# Substitutions in a minibinder designed against cellulose synthase

The target is cellulose synthase, or possibly one domain of it, and the binder is an 81-residue helical protein.

Target sequence: MSMSTNSIRYYEEQQCSVQWRSFLGAFSAEFASKGEPGDLRAFMHQLGRTMAAGFHVNDGSSLQALEACMNKVWSEMNWGWVELVEEADALVVAHHASPLKVAFGEHALEWSPALLEGVYAQWFDGLGMDKSLRLTQRAGVFEDGQLFVFDLKKQSEEPSYFTRR

Starting binder: SELRRRFARLLREMGPGKITPNQVFILIILFRLLNADEVEEELSEEERREEDDEMIIFAYRVLGFDDLAEEYEREVRRRRQ

A model of the two together, with the target as the first chain:
Amino acid sequence: MSMSTNSIRYYEEQQCSVQWRSFLGAFSAEFASKGEPGDLRAFMHQLGRTMAAGFHVNDGSSLQALEACMNKVWSEMNWGWVELVEEADALVVAHHASPLKVAFGEHALEWSPALLEGVYAQWFDGLGMDKSLRLTQRAGVFEDGQLFVFDLKKQSEEPSYFTRR
Amino acid sequence: SELRRRFARLLREMGPGKITPNQVFILIILFRLLNADEVEEELSEEERREEDDEMIIFAYRVLGFDDLAEEYEREVRRRRQ
């Protein structure tokens, strides 16, 4: 009796089509072998921004309205869903059930969620995000790679007397 | 106050003609995040709601949405009884 094995296979078939899974897995392995993790994240972030530009998220009248607007996009793509939570010094973006682990593999969890980081960063830019704010992925693996958490908060770095950005 | 002056400056720098009423609440949240390190005092839920209400009315006025500001002021007064 292997109820969990059948359940896992069912979820995988819903997250990433068999038609694409083998290709994306191979792409992911070759991509990872040719770059440093920081470069891989930067590429994925930019890819996410490109993806987001094709979708418009323009209802910031409440957190519920913004969340619903984003979730309409995710539902139409079958990319899971998002929860937005305001905290004292951060707006938390919790993305559930994305296809990224199934599509790119477990080894890619250290860089593939930067795609989502780029999507959300692009959407917040469109809503008026100041350049002093930064969206960053929260460290850790949550829900076996089915949950990715990002924090939108003010950049907090000590001044450098010898460098400019 | 000082935060309101900073918020007004932010709205003007963004271009008030580019801002819709639908953005005002999220802009207040984003502004609050931008200034989180200067506001170390904890606000009660009631105090935060009052500050949000005042900031919304203020933003509508700065952006020229006077009818919306008046409507919102009436709603706030209704709630406070």

The target site combines hydrophobic residues (L63, L66, L127, L133, L152), exposed loop backbone (G60, S61, G128) and charged groups (E86, D89, D130, K154). The binder meets it mainly through helix 2 and the preceding loop. All structures and effects described here are computed, not measured experimentally. Each mutant is compared with the parent sequence, meaning the best design up to that point.

## Helix 2 and the target strands

The F25Y/I29V mutant scores above the starting binder and becomes the parent sequence. In helix 2, Y25 lies against target S61 and S62 as phenylalanine did, adding a hydroxyl that may suit these polar neighbors. The shorter V29 still meets target E86 but leaves L63, while binder L33 newly reaches target L133. Neither substitution can be credited separately.

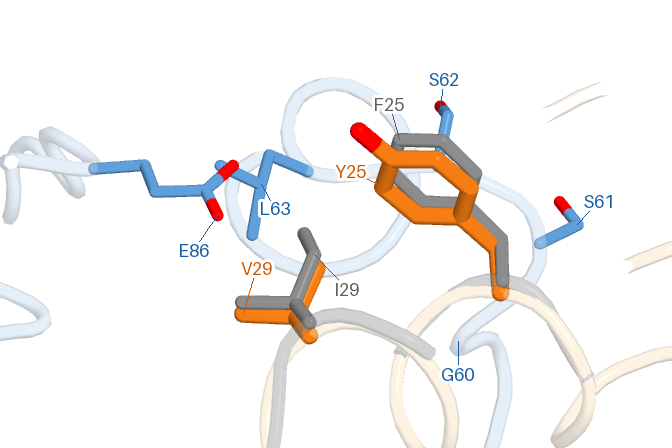
F25Y and I29V near target S61, S62, L63 and E86, with old side chains gray, new ones orange and target residues blue. Here and below, any dashes link polar atoms that lie close in one sampled model; the text goes by what most predictions agree on, which may be fewer bonds.

L33I with L34W ranks lower and is discarded. I33 keeps target D89 and A90, trading L133 and L152 for L91. W34 extends to target F162 and T163 but loses D130 and the backbone hydrogen bond to K154. The added reach brings no net benefit.

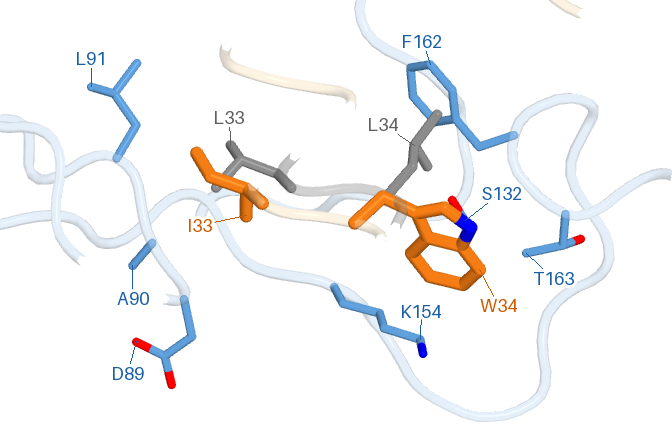
L33I and L34W with target D89, A90, L91, K154, F162 and T163.

R32A with E38R is predicted to be strongly deleterious, and no reliable binding mode emerges. Binder R32 forms a salt bridge with target E86 that alanine cannot make, whereas binder E38 has no stable contact. The lost charge pair is the likelier cause.

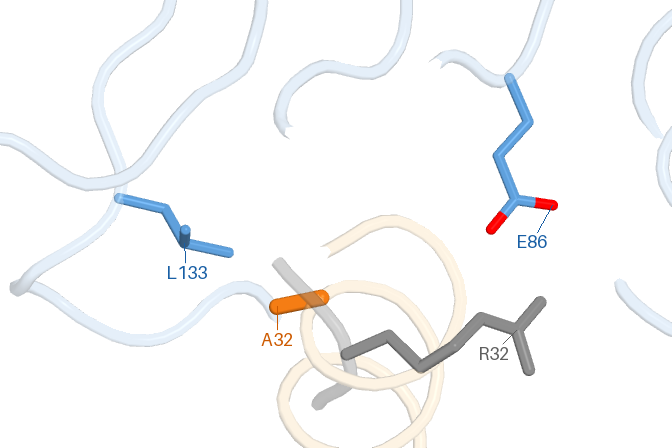
R32A overlaid on the parent pose, near target E86 and L133.

L33I alone is predicted to be beneficial and is carried forward. The β-branched side chain again exchanges target L133 and L152 for L91, and binder L30 now reaches L152, suggesting that the two share this hydrophobic patch more effectively. Binder L34 loses its backbone hydrogen bond to target K154, so that bond appears dispensable. The earlier L33I/L34W decline therefore points to the tryptophan.

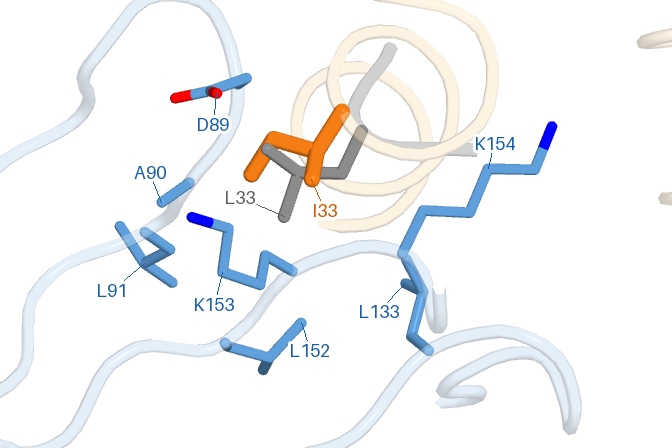
L33I among target D89, A90, L91, L133 and L152.

I33E with L34W scores far below the parent sequence, and its placement on the target is uncertain. It differs from the milder L33I/L34W mutant only at position 33, which implicates the glutamate. A carboxylate there would plausibly be repelled by target D89 and poorly solvated against A90 and L91.

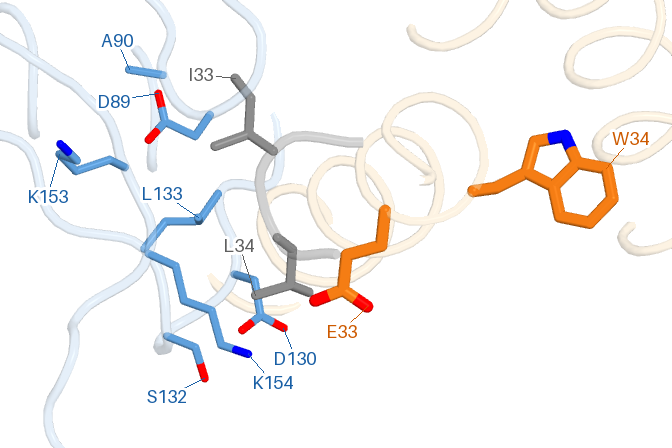
I33E and L34W superimposed on the parent pose, with target D89, A90, D130, L133 and K154.

## The interface rim and outer helices

Y72Q is predicted to be neutral and is not retained. Neither side chain at this helix 4 position makes a persistent contact with the target.

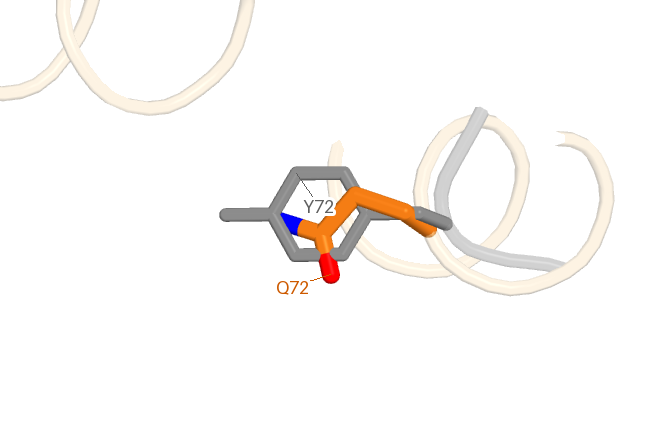
Y72Q, with no target residue close enough to be drawn.

The N22S/R32E mutant ranks much lower. In the binder loop, S22 preserves the backbone hydrogen bonds to target G60 and S61 and adds a bond to the N58 backbone. E32, however, puts a negative charge beside target E86. Turning a salt bridge into a repulsion probably accounts for the decline.

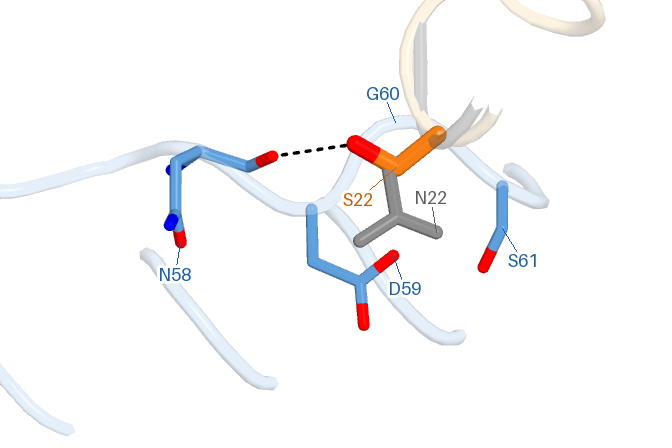
N22S beside target N58, D59, G60 and S61.

Together, L27I, I33V and A36S score below the parent sequence. Binder L27 rests on target G128, whereas I27 only grazes L127. V33 keeps target A90 and meets K153 but gives up D89 and L91, and S36 stays against D89. Looser packing is a plausible cause, though it cannot be assigned to one position.

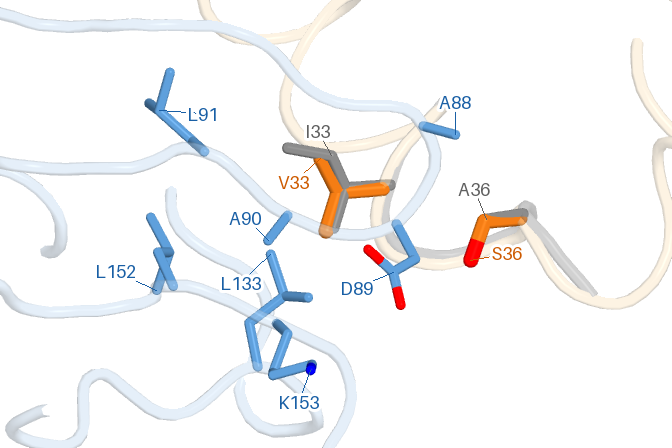
I33V and A36S near target D89, A90, L91 and K153.

Combining L27Q, V62E and Y72Q leaves the ranking essentially unchanged, and none is kept. The Q27 amide replaces leucine packing with hydrogen bonds to the backbone of target L127 and G128. Binder Q23 loses its own bond to L127, which may offset the gain. Binder positions 62 and 72 make no lasting contact.

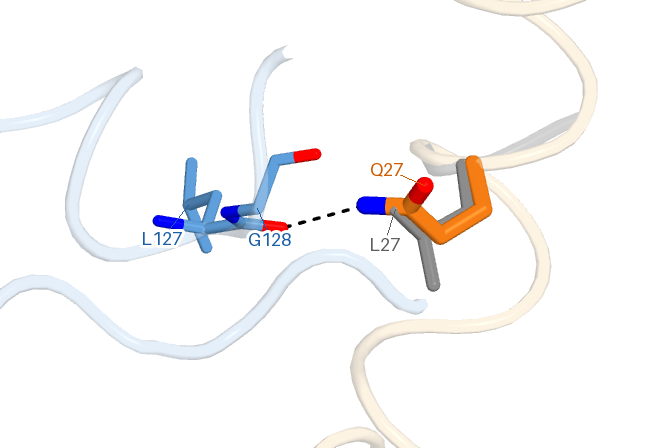
L27Q next to target L127 and G128.

M14K with I57V scores level with the parent sequence, which stays in place. In helix 1, methionine packing on target G128 gives way to a lysine hydrogen bond with that residue's backbone, apparently an even exchange. Binder position 57, in helix 3, does not engage the target.

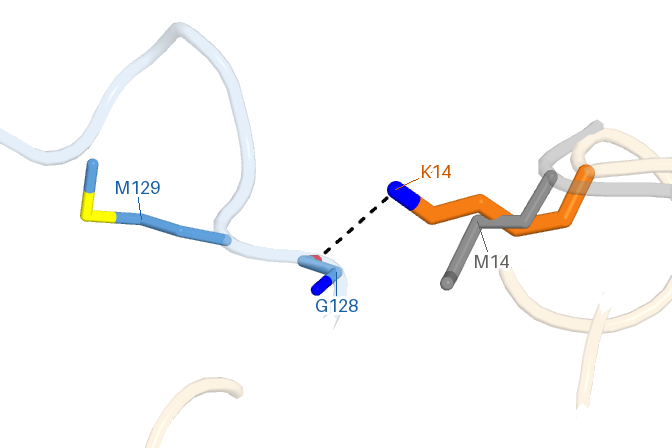
M14K beside target G128 and M129.

The predicted effect of N22E with I33V is neutral, and the pair is set aside. Binder E22 keeps the bonds to target G60 and S61, as expected of contacts made through the main chain. V33 again touches target A90 and K153. Valine thus seems tolerated, which shifts suspicion for the L27I/I33V/A36S decline toward positions 27 and 36.

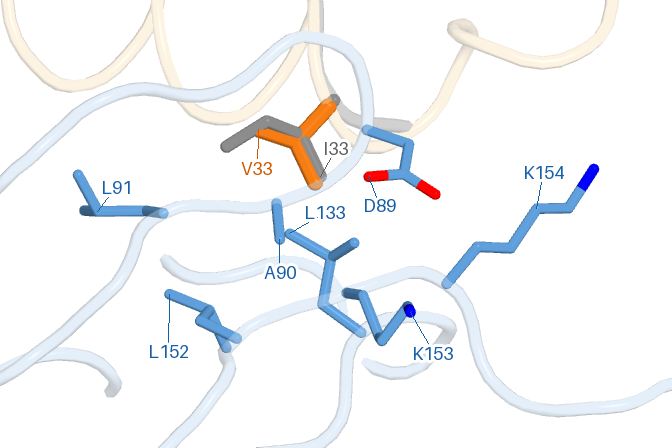
I33V with target D89, A90, L91 and K153.

## Helices 1 and 2 around the target G128 loop

L30I with R32I ranks far lower, and the model cannot place the binder with confidence. In the parent sequence, L30 fits against target M129, L133 and L152, where β-branching could disturb the packing. I32 also cannot pair with target E86. Either change could be responsible.

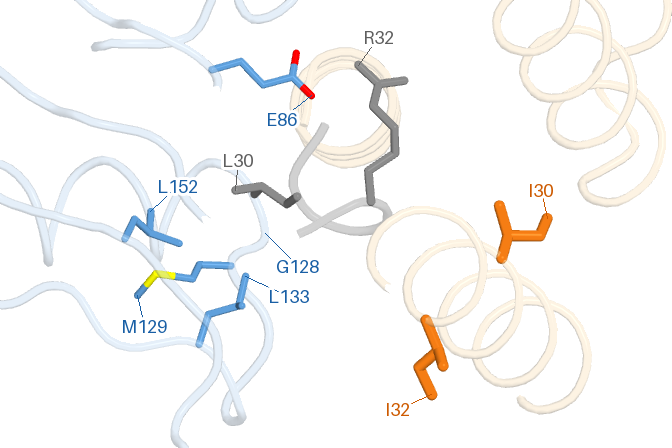
L30I and R32I laid onto the parent pose, with target E86, M129, L133 and L152.

The L3S/T20P/L27Q mutant ranks higher, and all three substitutions enter the parent sequence. Q27 again bonds to the backbone of target L127 and G128. Binder Q23 now packs against L127 instead of bonding to it, and binder L30 leaves target M129. S3 in helix 1 and P20 in the loop make no stable contacts, although proline may stiffen the approach to helix 2. Because L27Q also occurs in a neutral mutant, the contacts alone do not explain the gain.

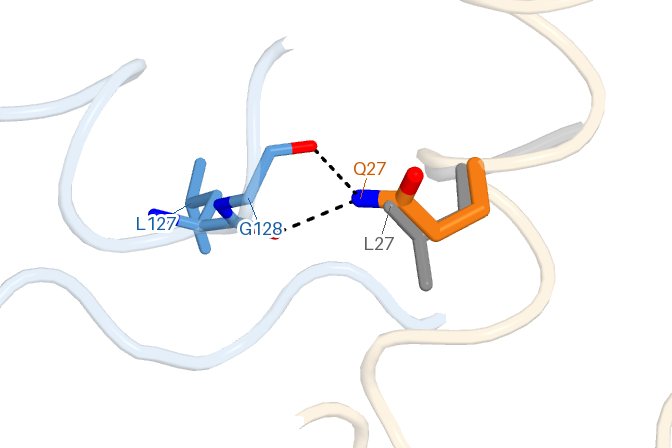
L27Q alongside target L127 and G128.

L10Y makes no appreciable difference and is not adopted. Leucine at this helix 1 position just brushes target D130, and tyrosine brushes both G128 and D130, probably too lightly to matter.

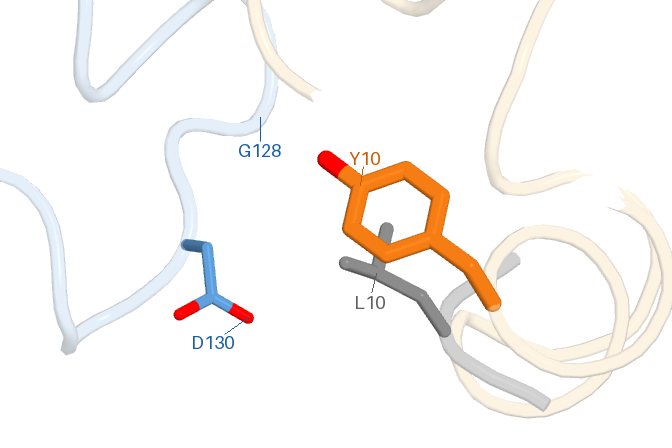
L10Y near target G128 and D130.

With E13K, M14K and E71R, the binder scores about the same, so the parent sequence stands. K14 replaces a marginal methionine contact with a hydrogen bond to the target G128 backbone, but binder Q27 loses its bond there, suggesting competition for one partner. The charge reversals at binder positions 13 and 71 create no steady contacts.

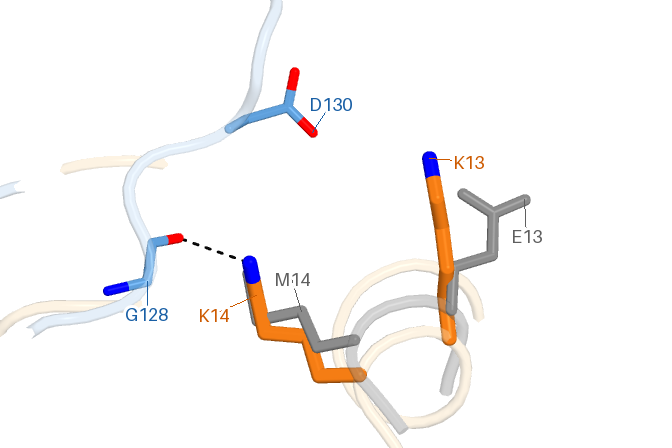
M14K and E13K with target G128 and D130.

## Helix 2 and its flanking loops

N22Q, Q23H and L34F are jointly predicted to be deleterious. Q22 keeps the main-chain bonds to target G60 and S61 but loses the bond N22 now makes to the N58 backbone. H23 takes up that bond while staying against target L127, and binder L30 regains target M129. F34, like tryptophan, leaves target D130 and extends to F162 and T163. The resemblance suggests that an aromatic ring fits poorly here, though the other substitutions may contribute.

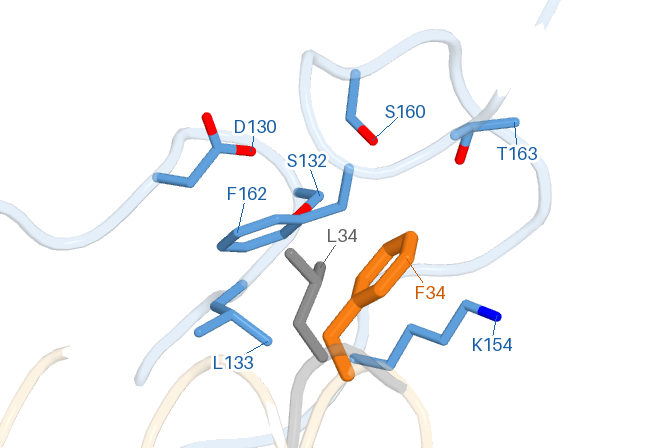
L34F with target D130, S132, L133, K154, F162 and T163.

The Y25I/L30I/R32E mutant scores far below the parent sequence and has no dependable docked structure. It removes the ring lying on target S61 and S62, reshapes the side chain facing L133 and L152, and reverses the charge opposite E86. The reversal is a likely contributor, given the other position 32 mutants.

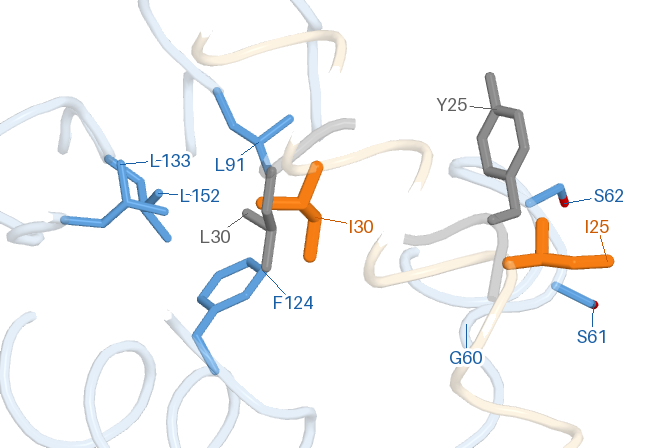
L30I and Y25I overlaid on the parent pose, near target S61, S62, L133 and L152.

V39L ranks alongside the parent sequence and is not kept. In the loop after helix 2, neither valine nor leucine holds a contact with the target.

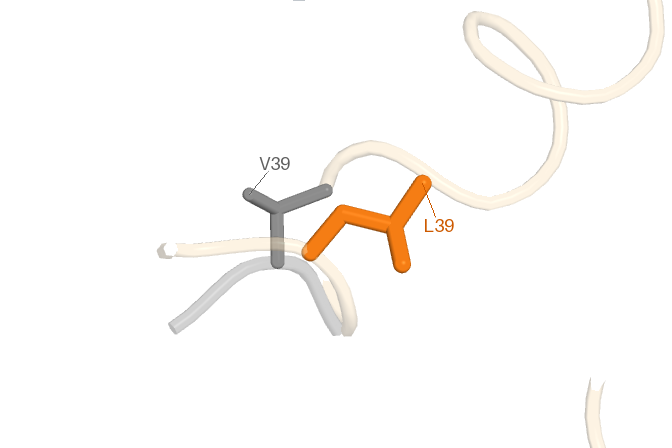
V39L, with no target residue near enough to be shown.

## The interface as a whole

The best design carries L3S, T20P, F25Y, L27Q, I29V and L33I. It ranks far above the starting binder, with a confidently predicted interface.

Final binder: SESRRRFARLLREMGPGKIPPNQVYIQIVLFRILNADEVEEELSEEERREEDDEMIIFAYRVLGFDDLAEEYEREVRRRRQ

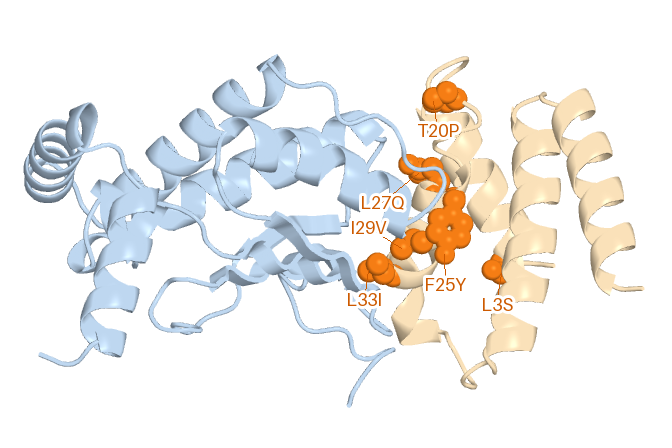
The final complex, with the target pale blue, the binder pale orange and side chains that differ from the start as orange spheres.

The predictions favor a positive charge opposite target E86, supplied by binder R32 and, in the final model, also by R48 of helix 3. Every mutant lacking R32 ranks far lower, although each carries other substitutions.

They also favor medium-sized aliphatic side chains against target L91, L133 and L152: leucine at binder positions 30 and 34, and isoleucine at 33, the one gain traced to a single substitution. Binder I26 covers target G60 and L66 and is never varied, while Y25 and V29 are favored as a pair. At the rim, binder position 22 bonds through its main chain to target G60 and S61 and appears tolerant of different side chains, while glutamine at 27 can pair with the exposed backbone of target L127 and G128.

The substitutions to avoid, on these predictions, are loss or reversal of the charge at binder position 32, an acid at 33 and aromatic bulk at 34. Isoleucine at 30 is also suspect, though it appears only where R32 is lost.